Edits to a minibinder against an L7Ae-family ribosomal protein

The target is an L7Ae/L30e/S12e/Gadd45 family ribosomal protein from Sporomusaceae.

Target sequence: MSLQEQRVISLLGLAQRAGRLISGEVAVRKAMQQKKVELLLIAADASANTRKSYQDAAAYYGVTYILFSSKLEMGEGIGKAHRAAVALTDKGFAARVQELVRQSEMNMGVD

Starting binder, the first template: DSIREEVDRILEEIAEEFEEDDDDDEIRRLRRKQLSLLFKVLGALSEAEKGRGRRRNRRKARKYLRKAKKLRRKLKRLIARRRRQ

All structures and effects on binding described here come from computation, not experiment.

Trial 1. The edits are Arg4 to Leu and Leu42 to Tyr. Binder Arg4, in helix 1, forms a salt bridge with target Glu99 but lies against the like-charged Arg96; Leu42, in helix 2, touches target Gly92, Phe93 and Arg96. With both edits, the complex is predicted to form more readily, and the variant becomes the template. Leu4 still meets Arg96, and Tyr42 keeps all three neighbours. Relief of charge repulsion or the broader aromatic surface could be responsible.

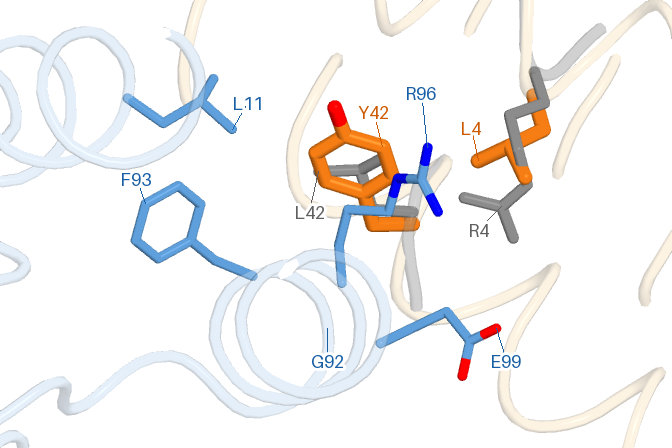
Arg4 to Leu and Leu42 to Tyr near target Gly92, Phe93, Arg96 and Glu99, with old side chains gray, new ones orange and target residues blue. Here and below, any dashes link polar atoms that lie close in one sampled model; only those that persist from model to model count as bonds in the text.

Trial 2. Ser36 to Leu replaces a helix 2 residue that hydrogen-bonds to target Arg20. The variant is predicted to bind more strongly than the template and takes its place. Leu36 rests against Arg20, suggesting that covering the arginine's hydrocarbon stem is worth more than the hydrogen bond.

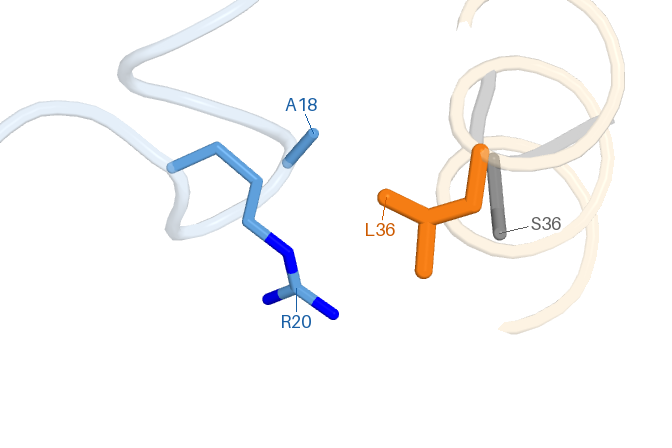
Ser36 to Leu beside target Ala18 and Arg20.

Trial 3. Binder Leu11 to Asn is paired with Glu47 to Tyr. The leucine, in helix 1, touches the target's Leu11 and Leu14; the helix 2 glutamate pairs with target Lys91. In predicted binding, this variant comes out far behind the template. The binder shifts, Asn11 only grazes target Val26, and Tyr47 finds no stable partner. Binder Asp8 also loses target Arg7, and Phe39 loses target Ala15 and Ala18. A polar amide probably suits the leucine patch poorly, though the lost Lys91 bridge may contribute.

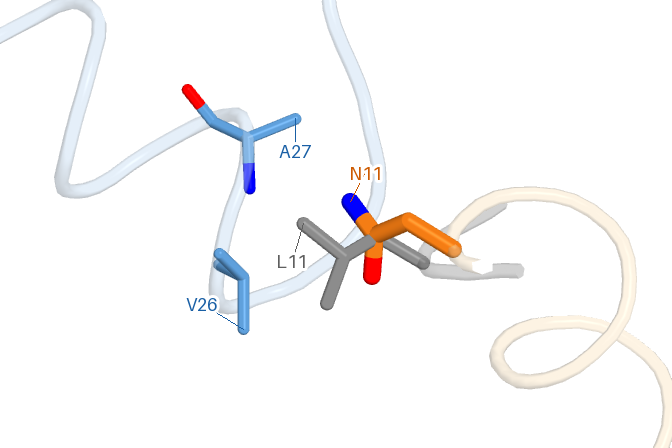
Binder Leu11 to Asn near target Val26 and Ala27, with the template overlaid on the variant's pose.

Trial 4. Arg32 to Glu reverses a charge in helix 2, where the arginine touches target Ala18. The edit seems to hurt predicted binding greatly. Glu32 still touches Ala18, and binder Glu19 even gains a salt bridge to target Arg17, so the contacts do not explain the loss.

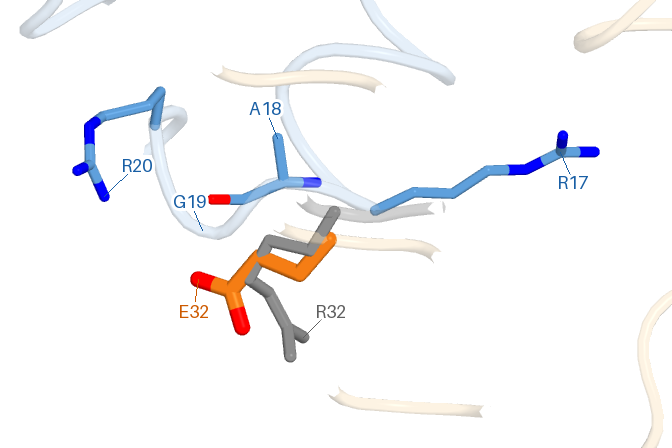
Arg32 to Glu beside target Arg17, Ala18, Gly19 and Arg20.

Trial 5. Consider Leu36 to Glu with Phe39 to Ile, both in helix 2. Leu36 lies against target Arg20, while Phe39 reaches target Ala15, Ala18, Arg20, Asp90 and Phe93. The pair sharply worsens predicted binding, and the binder cannot be placed reliably. Glutamate may be a poor substitute for nonpolar cover, and β-branched isoleucine may fit badly, but their effects are not separated.

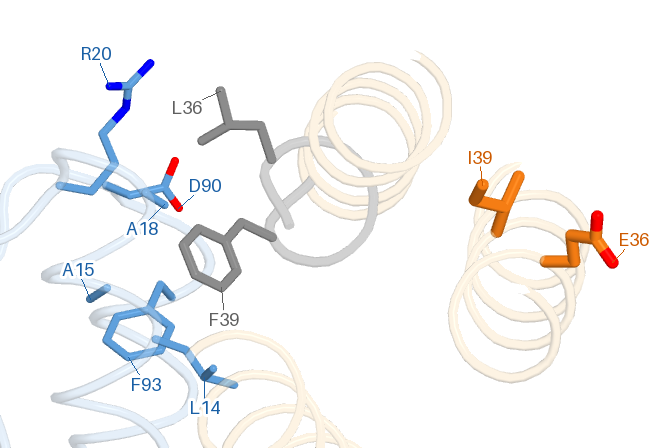
Leu36 to Glu and Phe39 to Ile, overlaid on the template's pose near target Ala18, Arg20, Asp90 and Phe93.

Trial 6. The edits are Asp8 to Tyr and Tyr42 to Gln. Asp8, in helix 1, forms salt bridges with target Arg7 and Arg96; Tyr42 covers target Gly92, Phe93 and Arg96. If the binder undergoes both, the complex is expected to form far less readily. No dependable pose emerges, plausibly because a charge anchor and an aromatic contact are removed together.

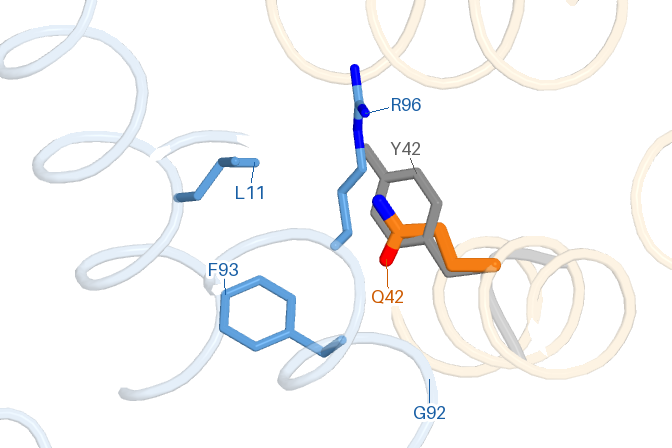
Tyr42 to Gln, overlaid on the template's pose near target Gly92, Phe93 and Arg96.

Trial 7. Leu4 to Phe accompanies Glu12 to Asn in helix 1. Leu4 touches target Arg96, and Glu12 pairs with target Arg7. The variant is predicted to bind far less strongly than the template. Phe4 still meets Arg96, whereas Asn12 has no lasting target contact. Leaving Arg7 without this partner is a possible cause, as is the bulkier ring at position 4.

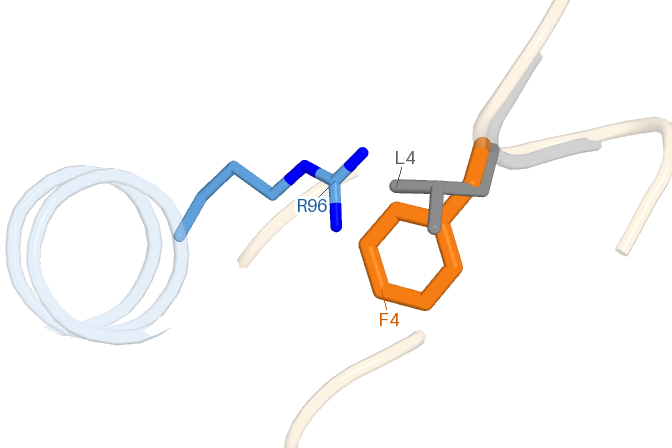
Leu4 to Phe beside target Arg96.

Trial 8. Glu12 to Tyr is combined with Gly43 to Ser. Glu12 bridges to target Arg7, and Gly43, in helix 2, just brushes target Gly92. This variant should come out about level in predicted binding, and the template is kept. Tyr12 lies against target Arg7 and Leu11, and Ser43 hydrogen-bonds to the Gly92 backbone. These contacts may offset the loss of the Arg7 salt bridges from both Glu12 and Asp8.

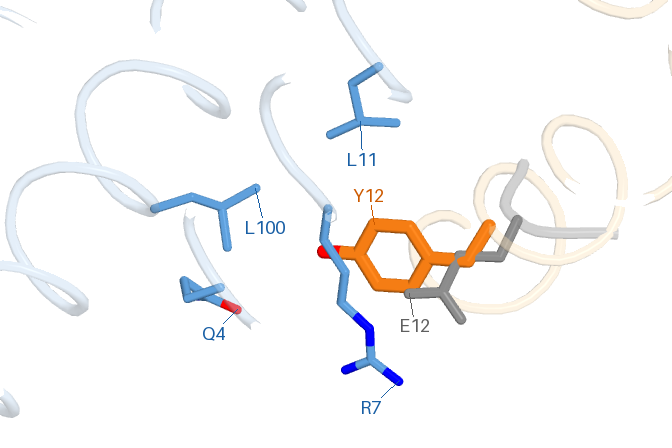
Glu12 to Tyr near target Gln4, Arg7, Leu11 and Leu100.

Trial 9. Arg32 to His puts a shorter, largely neutral side chain where the arginine touches target Ala18. The edit appears to hurt predicted binding. His32 keeps that contact and binder Glu19 gains a salt bridge to target Arg17, so the cause is again unclear.

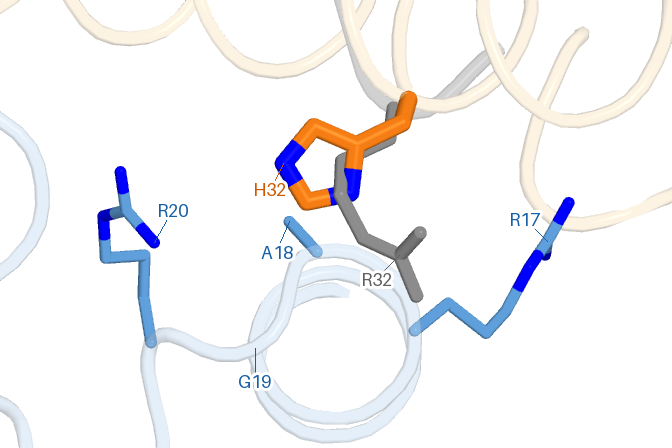
Arg32 to His beside target Arg17, Ala18, Gly19 and Arg20.

Trial 10. Consider Glu19 to Asp with Leu36 to Ile. Glu19, in a binder loop, only skims target Arg17, and Leu36 rests on target Arg20. The pair leaves predicted binding about the same and is not retained. Asp19 forms a salt bridge with Arg17 and Ile36 keeps the Arg20 contact, suggesting that either aliphatic side chain can serve there.

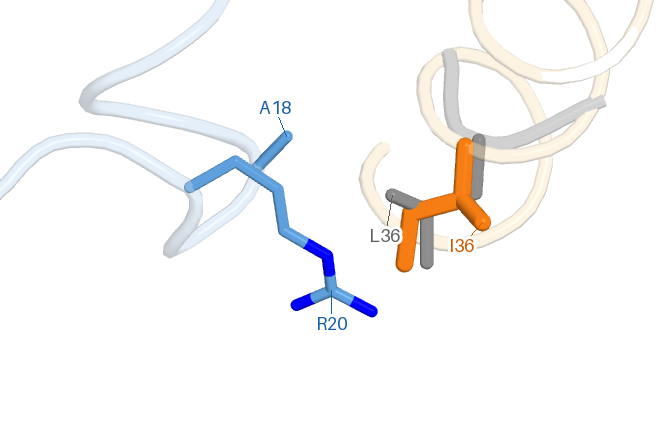
Leu36 to Ile beside target Ala18 and Arg20.

Trial 11. The edits are Glu12 to Lys and Leu35 to Lys. Glu12 pairs with target Arg7; Leu35, in helix 2, sits against target Leu14 and Ala18. With both lysines, the complex is predicted to form far less readily, and its geometry is uncertain. Lys12 would face a like charge and Lys35 would bring charge onto a nonpolar patch; either could be costly.

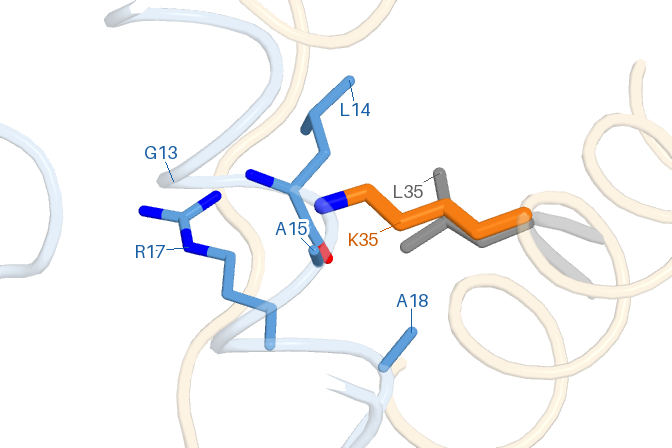
Leu35 to Lys, overlaid on the template's pose near target Leu14, Arg17 and Ala18.

Trial 12. Phe39 to Ala comes with Leu71 to Val. Phe39 touches target Ala15, Ala18, Arg20, Asp90 and Phe93, while Leu71, in helix 3, makes no consistent target contact. The variant is predicted to bind more strongly and becomes the template. Ala39 touches only Phe93, and Val71 remains uninvolved. Binder Glu19 gains a salt bridge to target Arg17, while binder Leu11 loses target Leu11. Helix-friendly alanine may let helix 2 settle where Phe, or the Ile of trial 5, is too bulky, but an indirect effect of Val71 cannot be excluded.

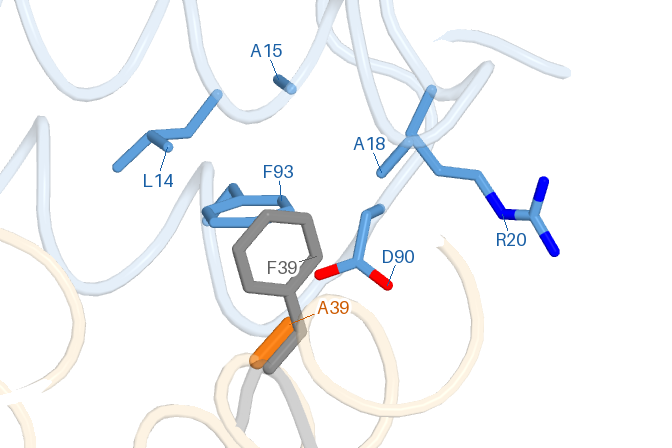
Phe39 to Ala near target Ala15, Ala18, Arg20, Asp90 and Phe93.

Trial 13. Glu19 to Asp, now alone, shortens a loop residue that both lies along target Arg17 and forms a salt bridge with it. The variant comes out about level in predicted binding, and the template stands. Asp19 keeps the bridge without the packing, so side-chain length seems unimportant here.

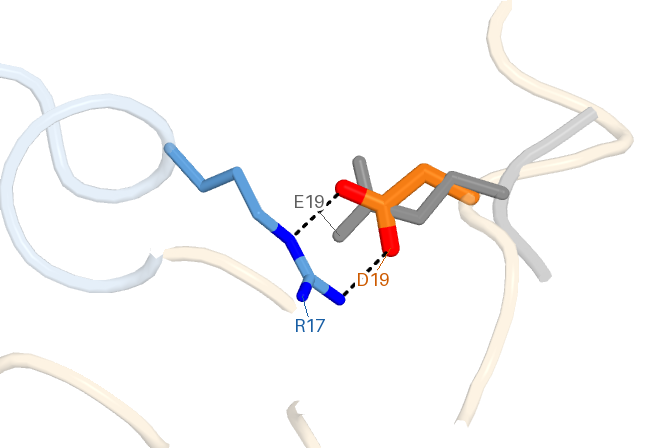
Glu19 to Asp beside target Arg17.

Trial 14. Ile14 to Glu is paired with Ser46 to Val. Ile14, in helix 1, touches target Leu14 and makes a backbone hydrogen bond to target Arg17; Ser46, in helix 2, grazes target Ala95. Together the edits seem to hurt predicted binding. Val46 now sits against Ala95, but Glu14 scarcely reaches Leu14 and the hydrogen bond is gone, which likely outweighs the added contact.

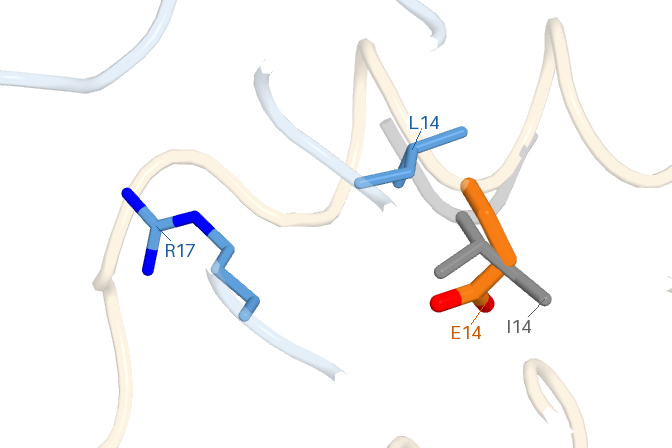
Binder Ile14 to Glu beside target Leu14 and Arg17.

Trial 15. Consider Asp8 to Ala with Ala15 to Met, both in helix 1. Asp8 bridges target Arg7 and Arg96, and Ala15 touches target Leu14. The pair worsens predicted binding. Ala8 has no stable partner; Met15 reaches target Ser10 and Leu14, but binder Ile14 loses its hold on target Leu14 and Arg17. Both the missing charge and crowding by methionine are plausible causes.

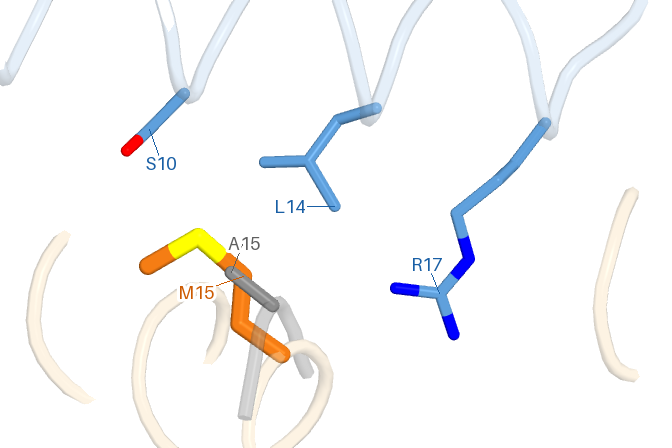
Binder Ala15 to Met near target Ser10, Leu14 and Arg17.

Trial 16. The edits are Glu19 to Gln and Arg32 to Ala. Glu19 lies along target Arg17 in a salt bridge, and Arg32 touches target Ala18. With both edits, the complex is expected to form about as readily, and the template is unchanged. Gln19 stays against Arg17 through a hydrogen bond, while Ala32 leaves the interface. Neither charge appears essential in this template, so the earlier losses at position 32 may reflect drawbacks of Glu and His more than a need for Arg.

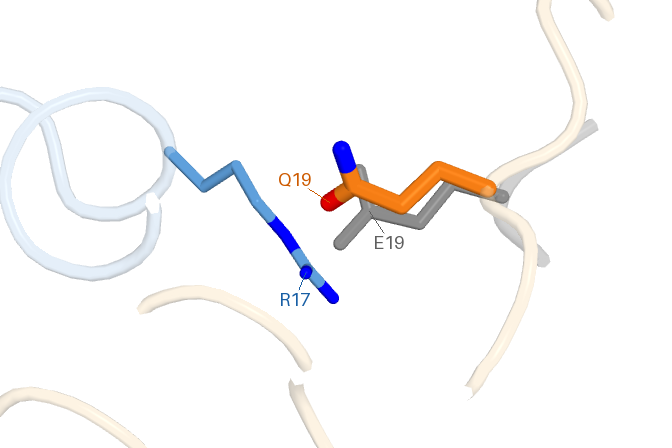
Glu19 to Gln beside target Arg17.

Trial 17. Glu12 to Lys is combined with Leu35 to Gln. Glu12 pairs with target Arg7, and Leu35 contacts target Leu14, Arg17 and Ala18. The variant is predicted to bind far less strongly than the template, with no trustworthy pose. As in trial 11, repulsion from Arg7 or lost nonpolar packing could be responsible; Lys12 is present in both, so the two remain unresolved.

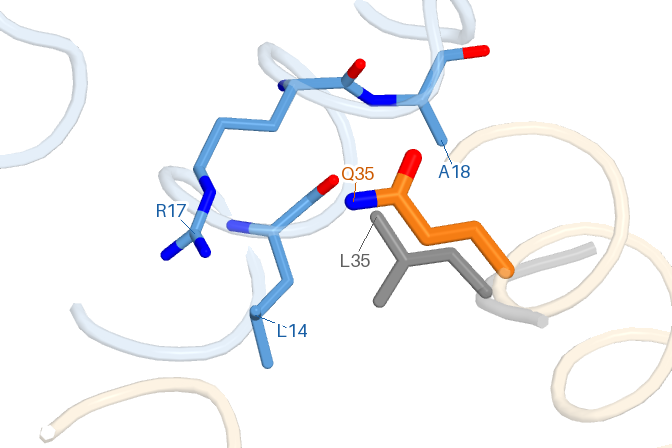
Leu35 to Gln, overlaid on the template's pose near target Leu14, Arg17 and Ala18.

The best design is the template from trial 12, carrying Arg4 to Leu, Ser36 to Leu, Phe39 to Ala, Leu42 to Tyr and Leu71 to Val. It is predicted to bind far better than the starting design, with a confidently modelled interface.

Final sequence: DSILEEVDRILEEIAEEFEEDDDDDEIRRLRRKQLLLLAKVYGALSEAEKGRGRRRNRRKARKYLRKAKKVRRKLKRLIARRRRQ

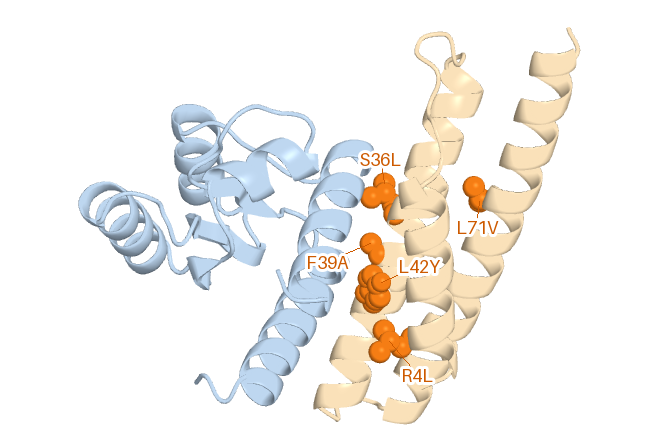
The final complex, with the target pale blue, the binder pale orange and side chains that differ from the start as orange spheres.

Against this target, the predictions favor nonpolar side chains at binder positions 11, 14 and 35, with a small Ala15, around target Leu14 and Ala18. They favor Leu or Ile at 36 against target Arg20, Ala at 39 against Phe93, and Leu4 and Tyr42 against Arg96. Acidic Asp8 and Glu12 suit target Arg7, with Asp8 also serving Arg96, although Tyr12 is tolerated alongside Ser43. Position 19 accepts Glu, Asp or, alongside Ala32, Gln as a partner for target Arg17. The predictions disfavor Glu or His at 32. On the evidence of paired edits only, they also disfavor polar replacements at 11, 14, 35 and 42, Glu36 with Ile39, Phe4 with Asn12, removal of Asp8, and a lysine at 12 facing target Arg7.